# Antibody Fv variants against UPF0434 protein GX714_00195

Target, the bacterial UPF0434 protein GX714_00195: MLNEELLAILACPACKSKVELVADRWLVCQNAECRRKYPIRDEIPIMLVEEGTKYIDVSPEDIAGMEP

Starting Fv, each chain numbered sequentially: VH: EVQLLESGGGLVQPGGSLRLSCAASGFTFSSHIMSWVRQAPGKGLEWVSSISDDGSSTYYADSVKGRFTISRDNSKNTLYLQMNSLRAEDTAVYYCAREEKFTADYPAEDPVWGQGTTVTVSS VL: QAVLTQPASLSASPGASASLTCTLRSGISVNRNMIYWYQQKPGSPPQYLLRYFSDYIKQQGSGVPSRFSGSKDASANAGILLISGLQSEDEADYYCMIEDNGADVFGGGTKLTVL

All structures were predicted, and the binding outcomes were computed from them rather than measured.

## The CDR3 loops around target P13 and K16

Heavy K101->I was a predicted gain for binding over the starting Fv, which could not be placed reliably on the target. In CDR-H3, the isoleucine packed against target A11, P13 and K16. A nonpolar side chain probably suited this patch better than a positive charge near the target's lysine. This candidate became the working design.

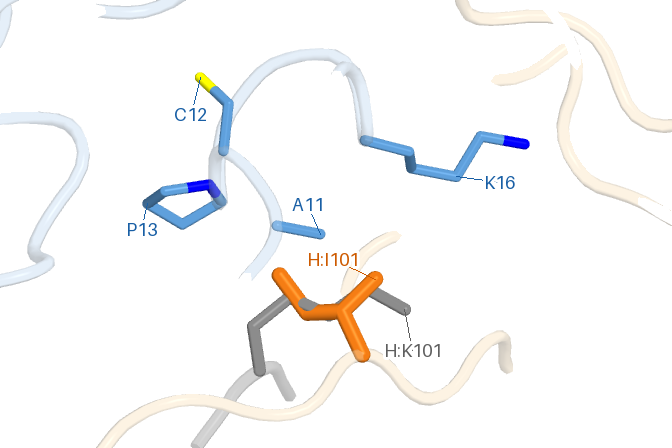
Heavy K101->I, with the old side chain in gray, the new one in orange, and target A11, C12, P13 and K16 in blue. Throughout, dashed lines are the polar contacts of just the one model drawn; only those that persist from model to model count as bonds in the text.

We classed heavy E99->G as a large setback for predicted binding. This CDR-H3 glutamate had rested against target K16 and formed a salt bridge with it, whereas glycine left the binding mode uncertain. The charge pair appeared to anchor the complex, and glutamate was retained.

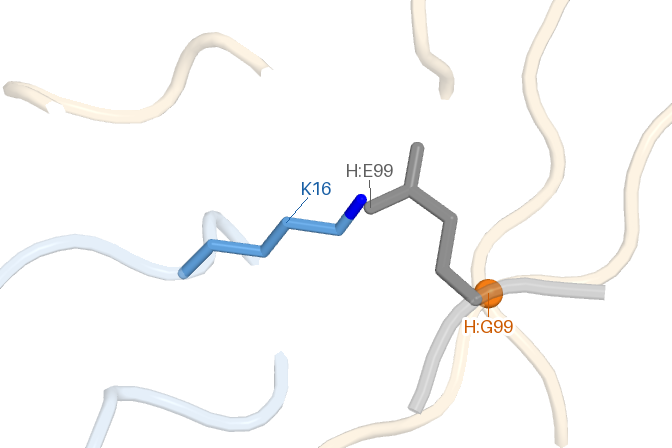
Heavy E99->G beside target K16.

For light G102->T, modelling indicated improved binding. The CDR-L3 glycine had only grazed target C15, K16 and S17, while threonine made a backbone hydrogen bond with K16. The pose also shifted: heavy I33 gained packing on target A14 and C15, and heavy S52 moved from A14 to C15. Heavy S56 lost its hydrogen bond to target R36, and light I57 left target I9. The benefit may therefore have reflected the whole rearrangement. The mutation was carried forward.

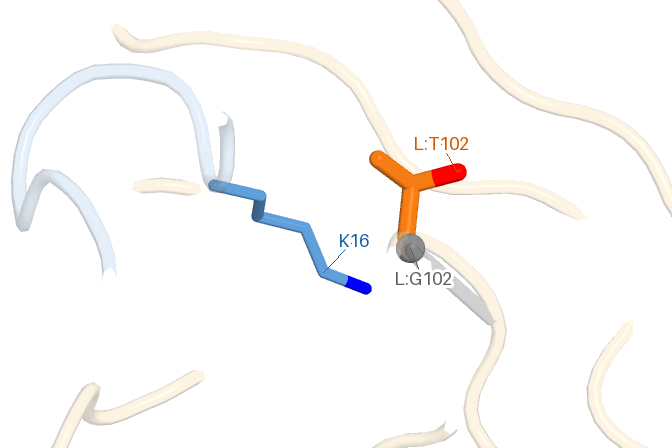
Light G102->T near target K16, with the old binder superposed on the new pose.

## CDR-H1 and CDR-H2 along target A14 to S17

Introducing heavy I33->S into the working design greatly loosened its predicted grip. The CDR-H1 isoleucine had lain across target P13, A14, C15 and K16, and serine gave no dependable placement. A small polar group presumably could not replace that packing, and the candidate was dropped.

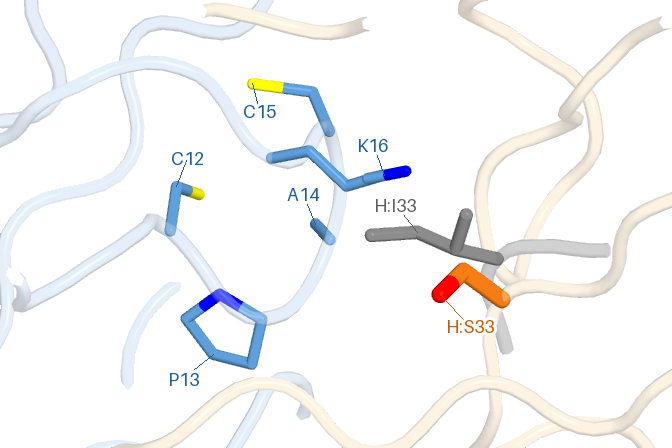
Heavy I33->S with target C12 through K16.

Heavy D53->I was a large gain for computed binding. Both residues at this CDR-H2 position packed against target A14 and shared a main-chain hydrogen bond with it. Isoleucine gave up a salt bridge to target R36 but reached target V49, suggesting that hydrophobic contact was worth more here than the charge pair. It joined the working design.

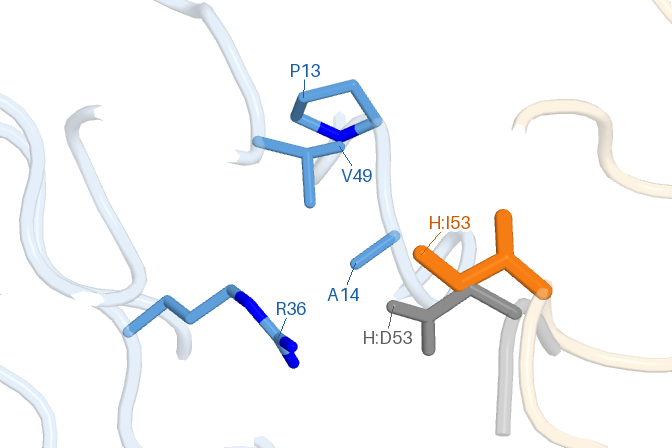
Heavy D53->I among target P13, A14, R36 and V49.

We judged heavy Y59->F neutral for predicted binding. Removing this CDR-H2 hydroxyl eliminated hydrogen bonds to target S17 and the C15 backbone, and light I57 lost contact with target L6. The phenylalanine and heavy S50 both gained packing on target K16, perhaps compensating. Tyrosine was kept.

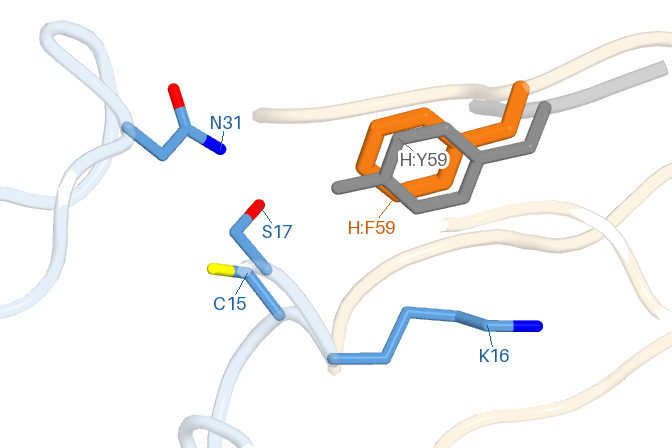
Heavy Y59->F with target C15, K16, S17 and N31.

## Heavy-chain residues surrounding target K16

The prediction for heavy I101->D was impaired binding. Isoleucine had packed against target A11 and P13, but aspartate only brushed P13. The heavy Y59 hydrogen bond to target S17 and the heavy T103 contact with P13 also disappeared. A carboxylate seemed poorly matched to this nonpolar surface and was not adopted.

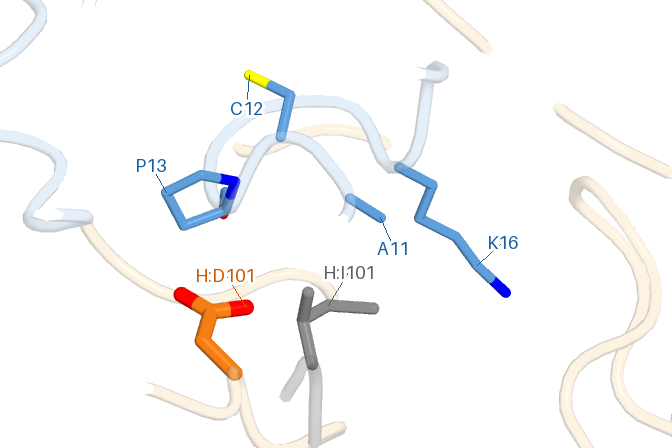
Heavy I101->D near target A11, C12, P13 and K16.

Placing heavy E99->K in the working design sharply weakened its modelled hold. Lysine still lay against target K16, but the salt bridge gave way to neighboring positive charges, and the candidate was rejected. Together with the glycine result, this suggested that the position needed negative charge beyond simple packing.

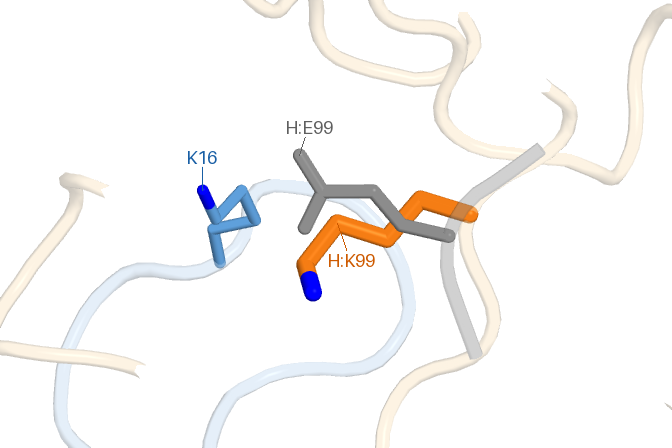
Heavy E99->K next to target K16.

Heavy S50->E was a predicted loss for binding. In CDR-H2, a hydrogen bond to target K16 was replaced by packing and a salt bridge, and light E99 gained the same interactions with that lysine. However, light F53 and I57 both lost target L6. Extra charge around an already paired lysine may not have repaid the lost hydrophobic contact. Serine stayed.

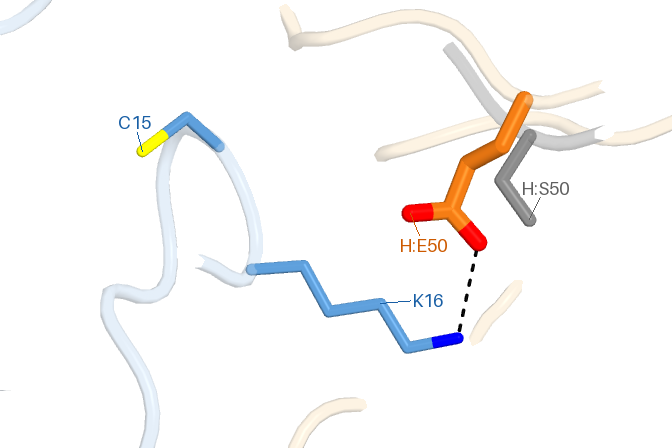
Heavy S50->E with target C15 and K16.

## CDR-H3 along target I44 to L48

We rated heavy Y106->G neutral for computed binding. Tyrosine had covered target I46, M47 and L48, whereas glycine made no consistent contact. Neighboring heavy D105 may have offset this by gaining packing on target P45 and I46 and a hydrogen bond to the M47 backbone. The working design was unchanged.

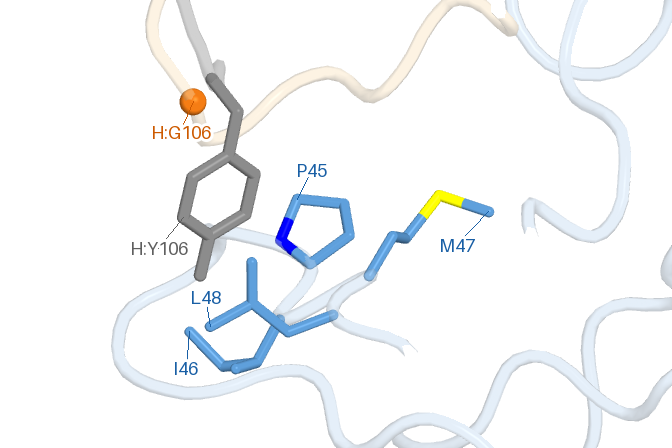
Heavy Y106->G alongside target P45 through L48.

For heavy D105->R, modelling returned essentially unaltered binding. Aspartate had packed against target I44, while arginine lay on I46 and L48. Tolerance of the reversal suggested that charge mattered little here. The mutation was not retained.

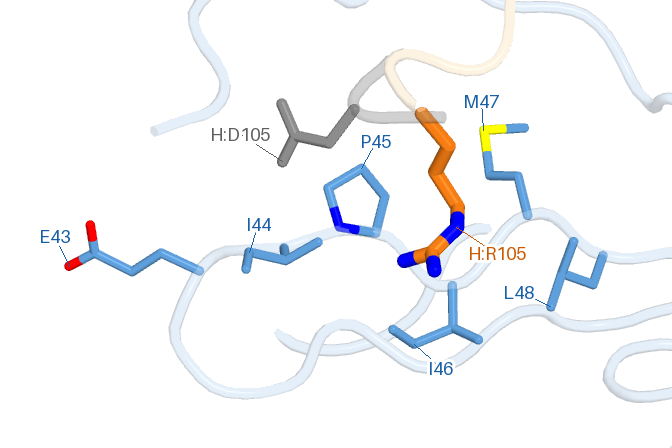
Heavy D105->R with target E43 through L48.

Adding heavy D105->E to the working design left its predicted grip about the same. The longer acid lost the packing on target I44 and only skimmed P45, implying that the I44 contact contributed little. Aspartate remained.

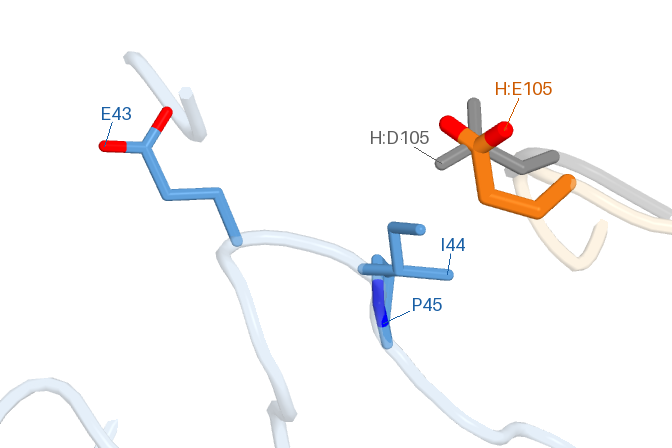
Heavy D105->E beside target E43, I44 and P45.

Heavy A104->P was a gain for modelled binding. Alanine had scarcely reached target L10 and P45, whereas proline packed against both and against M47. Heavy D105 also gained packing on target P45 and I46 and a hydrogen bond to the M47 backbone. The ring plausibly added nonpolar surface while restraining the loop in a favorable shape. It was carried forward.

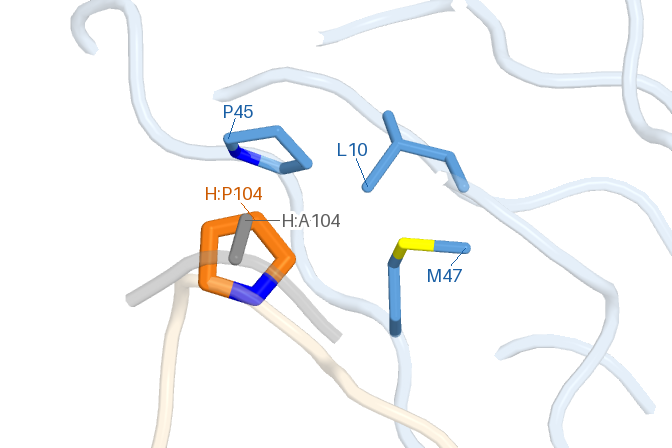
Heavy A104->P among target L10, P45 and M47.

## The target's N-terminal helix and adjoining loop

We considered light N31->G neutral for predicted binding. Both residues at this CDR-L1 position made only marginal contact with target E5, consistent with a peripheral role. Asparagine was kept.

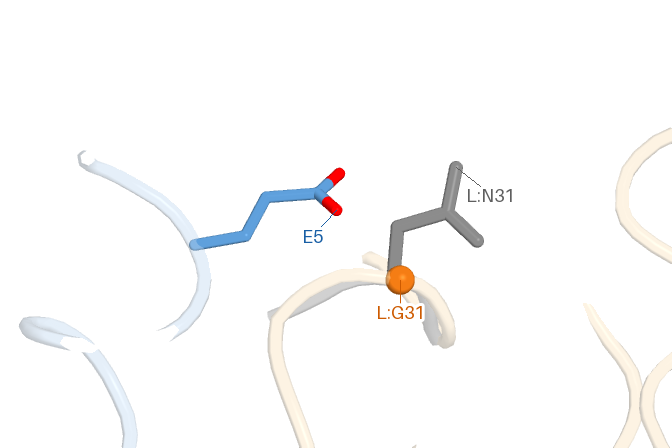
Light N31->G near target E5.

The computed result for heavy I33->D was severely impaired binding. Isoleucine had packed against target A14, C15 and K16, but with aspartate the complex could not be modelled with confidence. As with serine, loss of hydrophobic bulk was a likely cause, and the mutation was discarded.

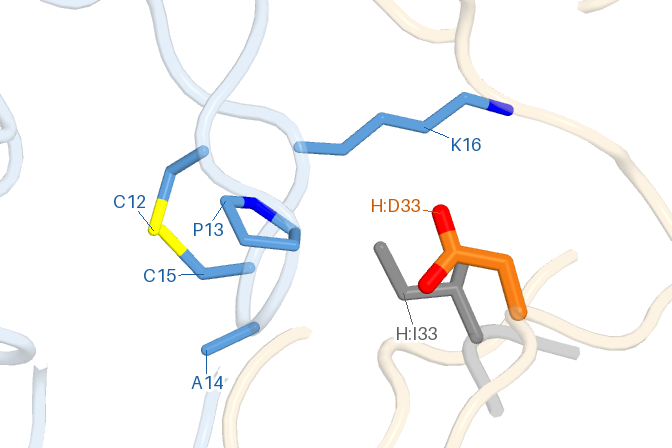
Heavy I33->D alongside target C12 through K16.

Grafting heavy I101->Y onto the working design loosened its predicted hold. Tyrosine packed against and hydrogen-bonded to target K16 instead of covering A11 and P13. Light M34 gained contact with target I9, but heavy E99 lost its packing on K16, as did heavy T103 on P13. The larger ring may have disturbed its neighbors, and isoleucine was retained.

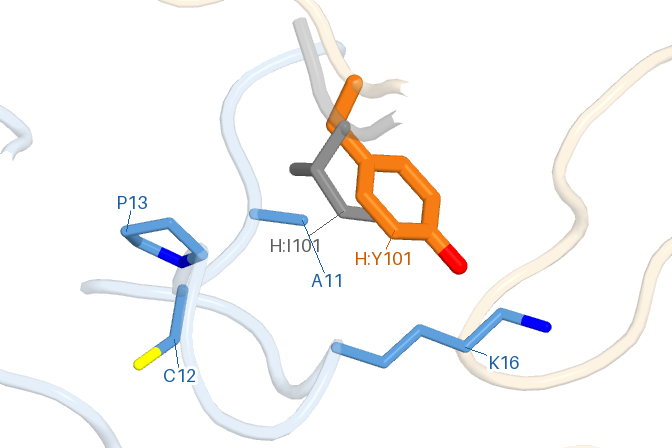
Heavy I101->Y with target A11, C12, P13 and K16.

## The assembled interface

The best design combined heavy D53->I + heavy K101->I + heavy A104->P + light G102->T and was predicted, with a confident interface, to bind far better than the starting Fv.

Its sequence: VH: EVQLLESGGGLVQPGGSLRLSCAASGFTFSSHIMSWVRQAPGKGLEWVSSISIDGSSTYYADSVKGRFTISRDNSKNTLYLQMNSLRAEDTAVYYCAREEIFTPDYPAEDPVWGQGTTVTVSS VL: QAVLTQPASLSASPGASASLTCTLRSGISVNRNMIYWYQQKPGSPPQYLLRYFSDYIKQQGSGVPSRFSGSKDASANAGILLISGLQSEDEADYYCMIEDNTADVFGGGTKLTVL

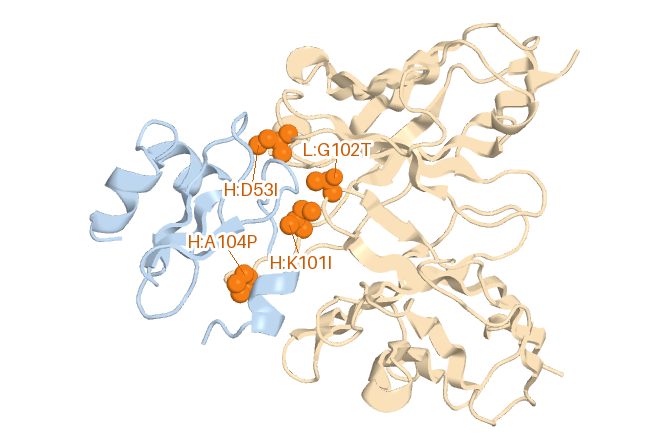
The final complex, with the target in pale blue, the binder in pale orange, and side chains differing from the start as orange spheres.

The predictions favored a binder organized around target K16, with an acid at heavy 99, supported by heavy S50, light T102 and a salt bridge from light D104. Around that center they favored nonpolar side chains: isoleucine at heavy 33 for target A14 to K16, at heavy 53 for A14 and V49, and at heavy 101 for A11 and P13, with proline at heavy 104 for target L10, P45 and M47. Heavy F102 and light F53 covered target L6 and I9, although neither was varied.

Heavy 59, 105 and 106 and light 31 tolerated the mutations tested, without benefit. The predictions disfavored removing or reversing the charge at heavy 99, adding an acid at heavy 50, placing small polar or acidic residues at heavy 33, and putting charged or bulky aromatic residues at heavy 101.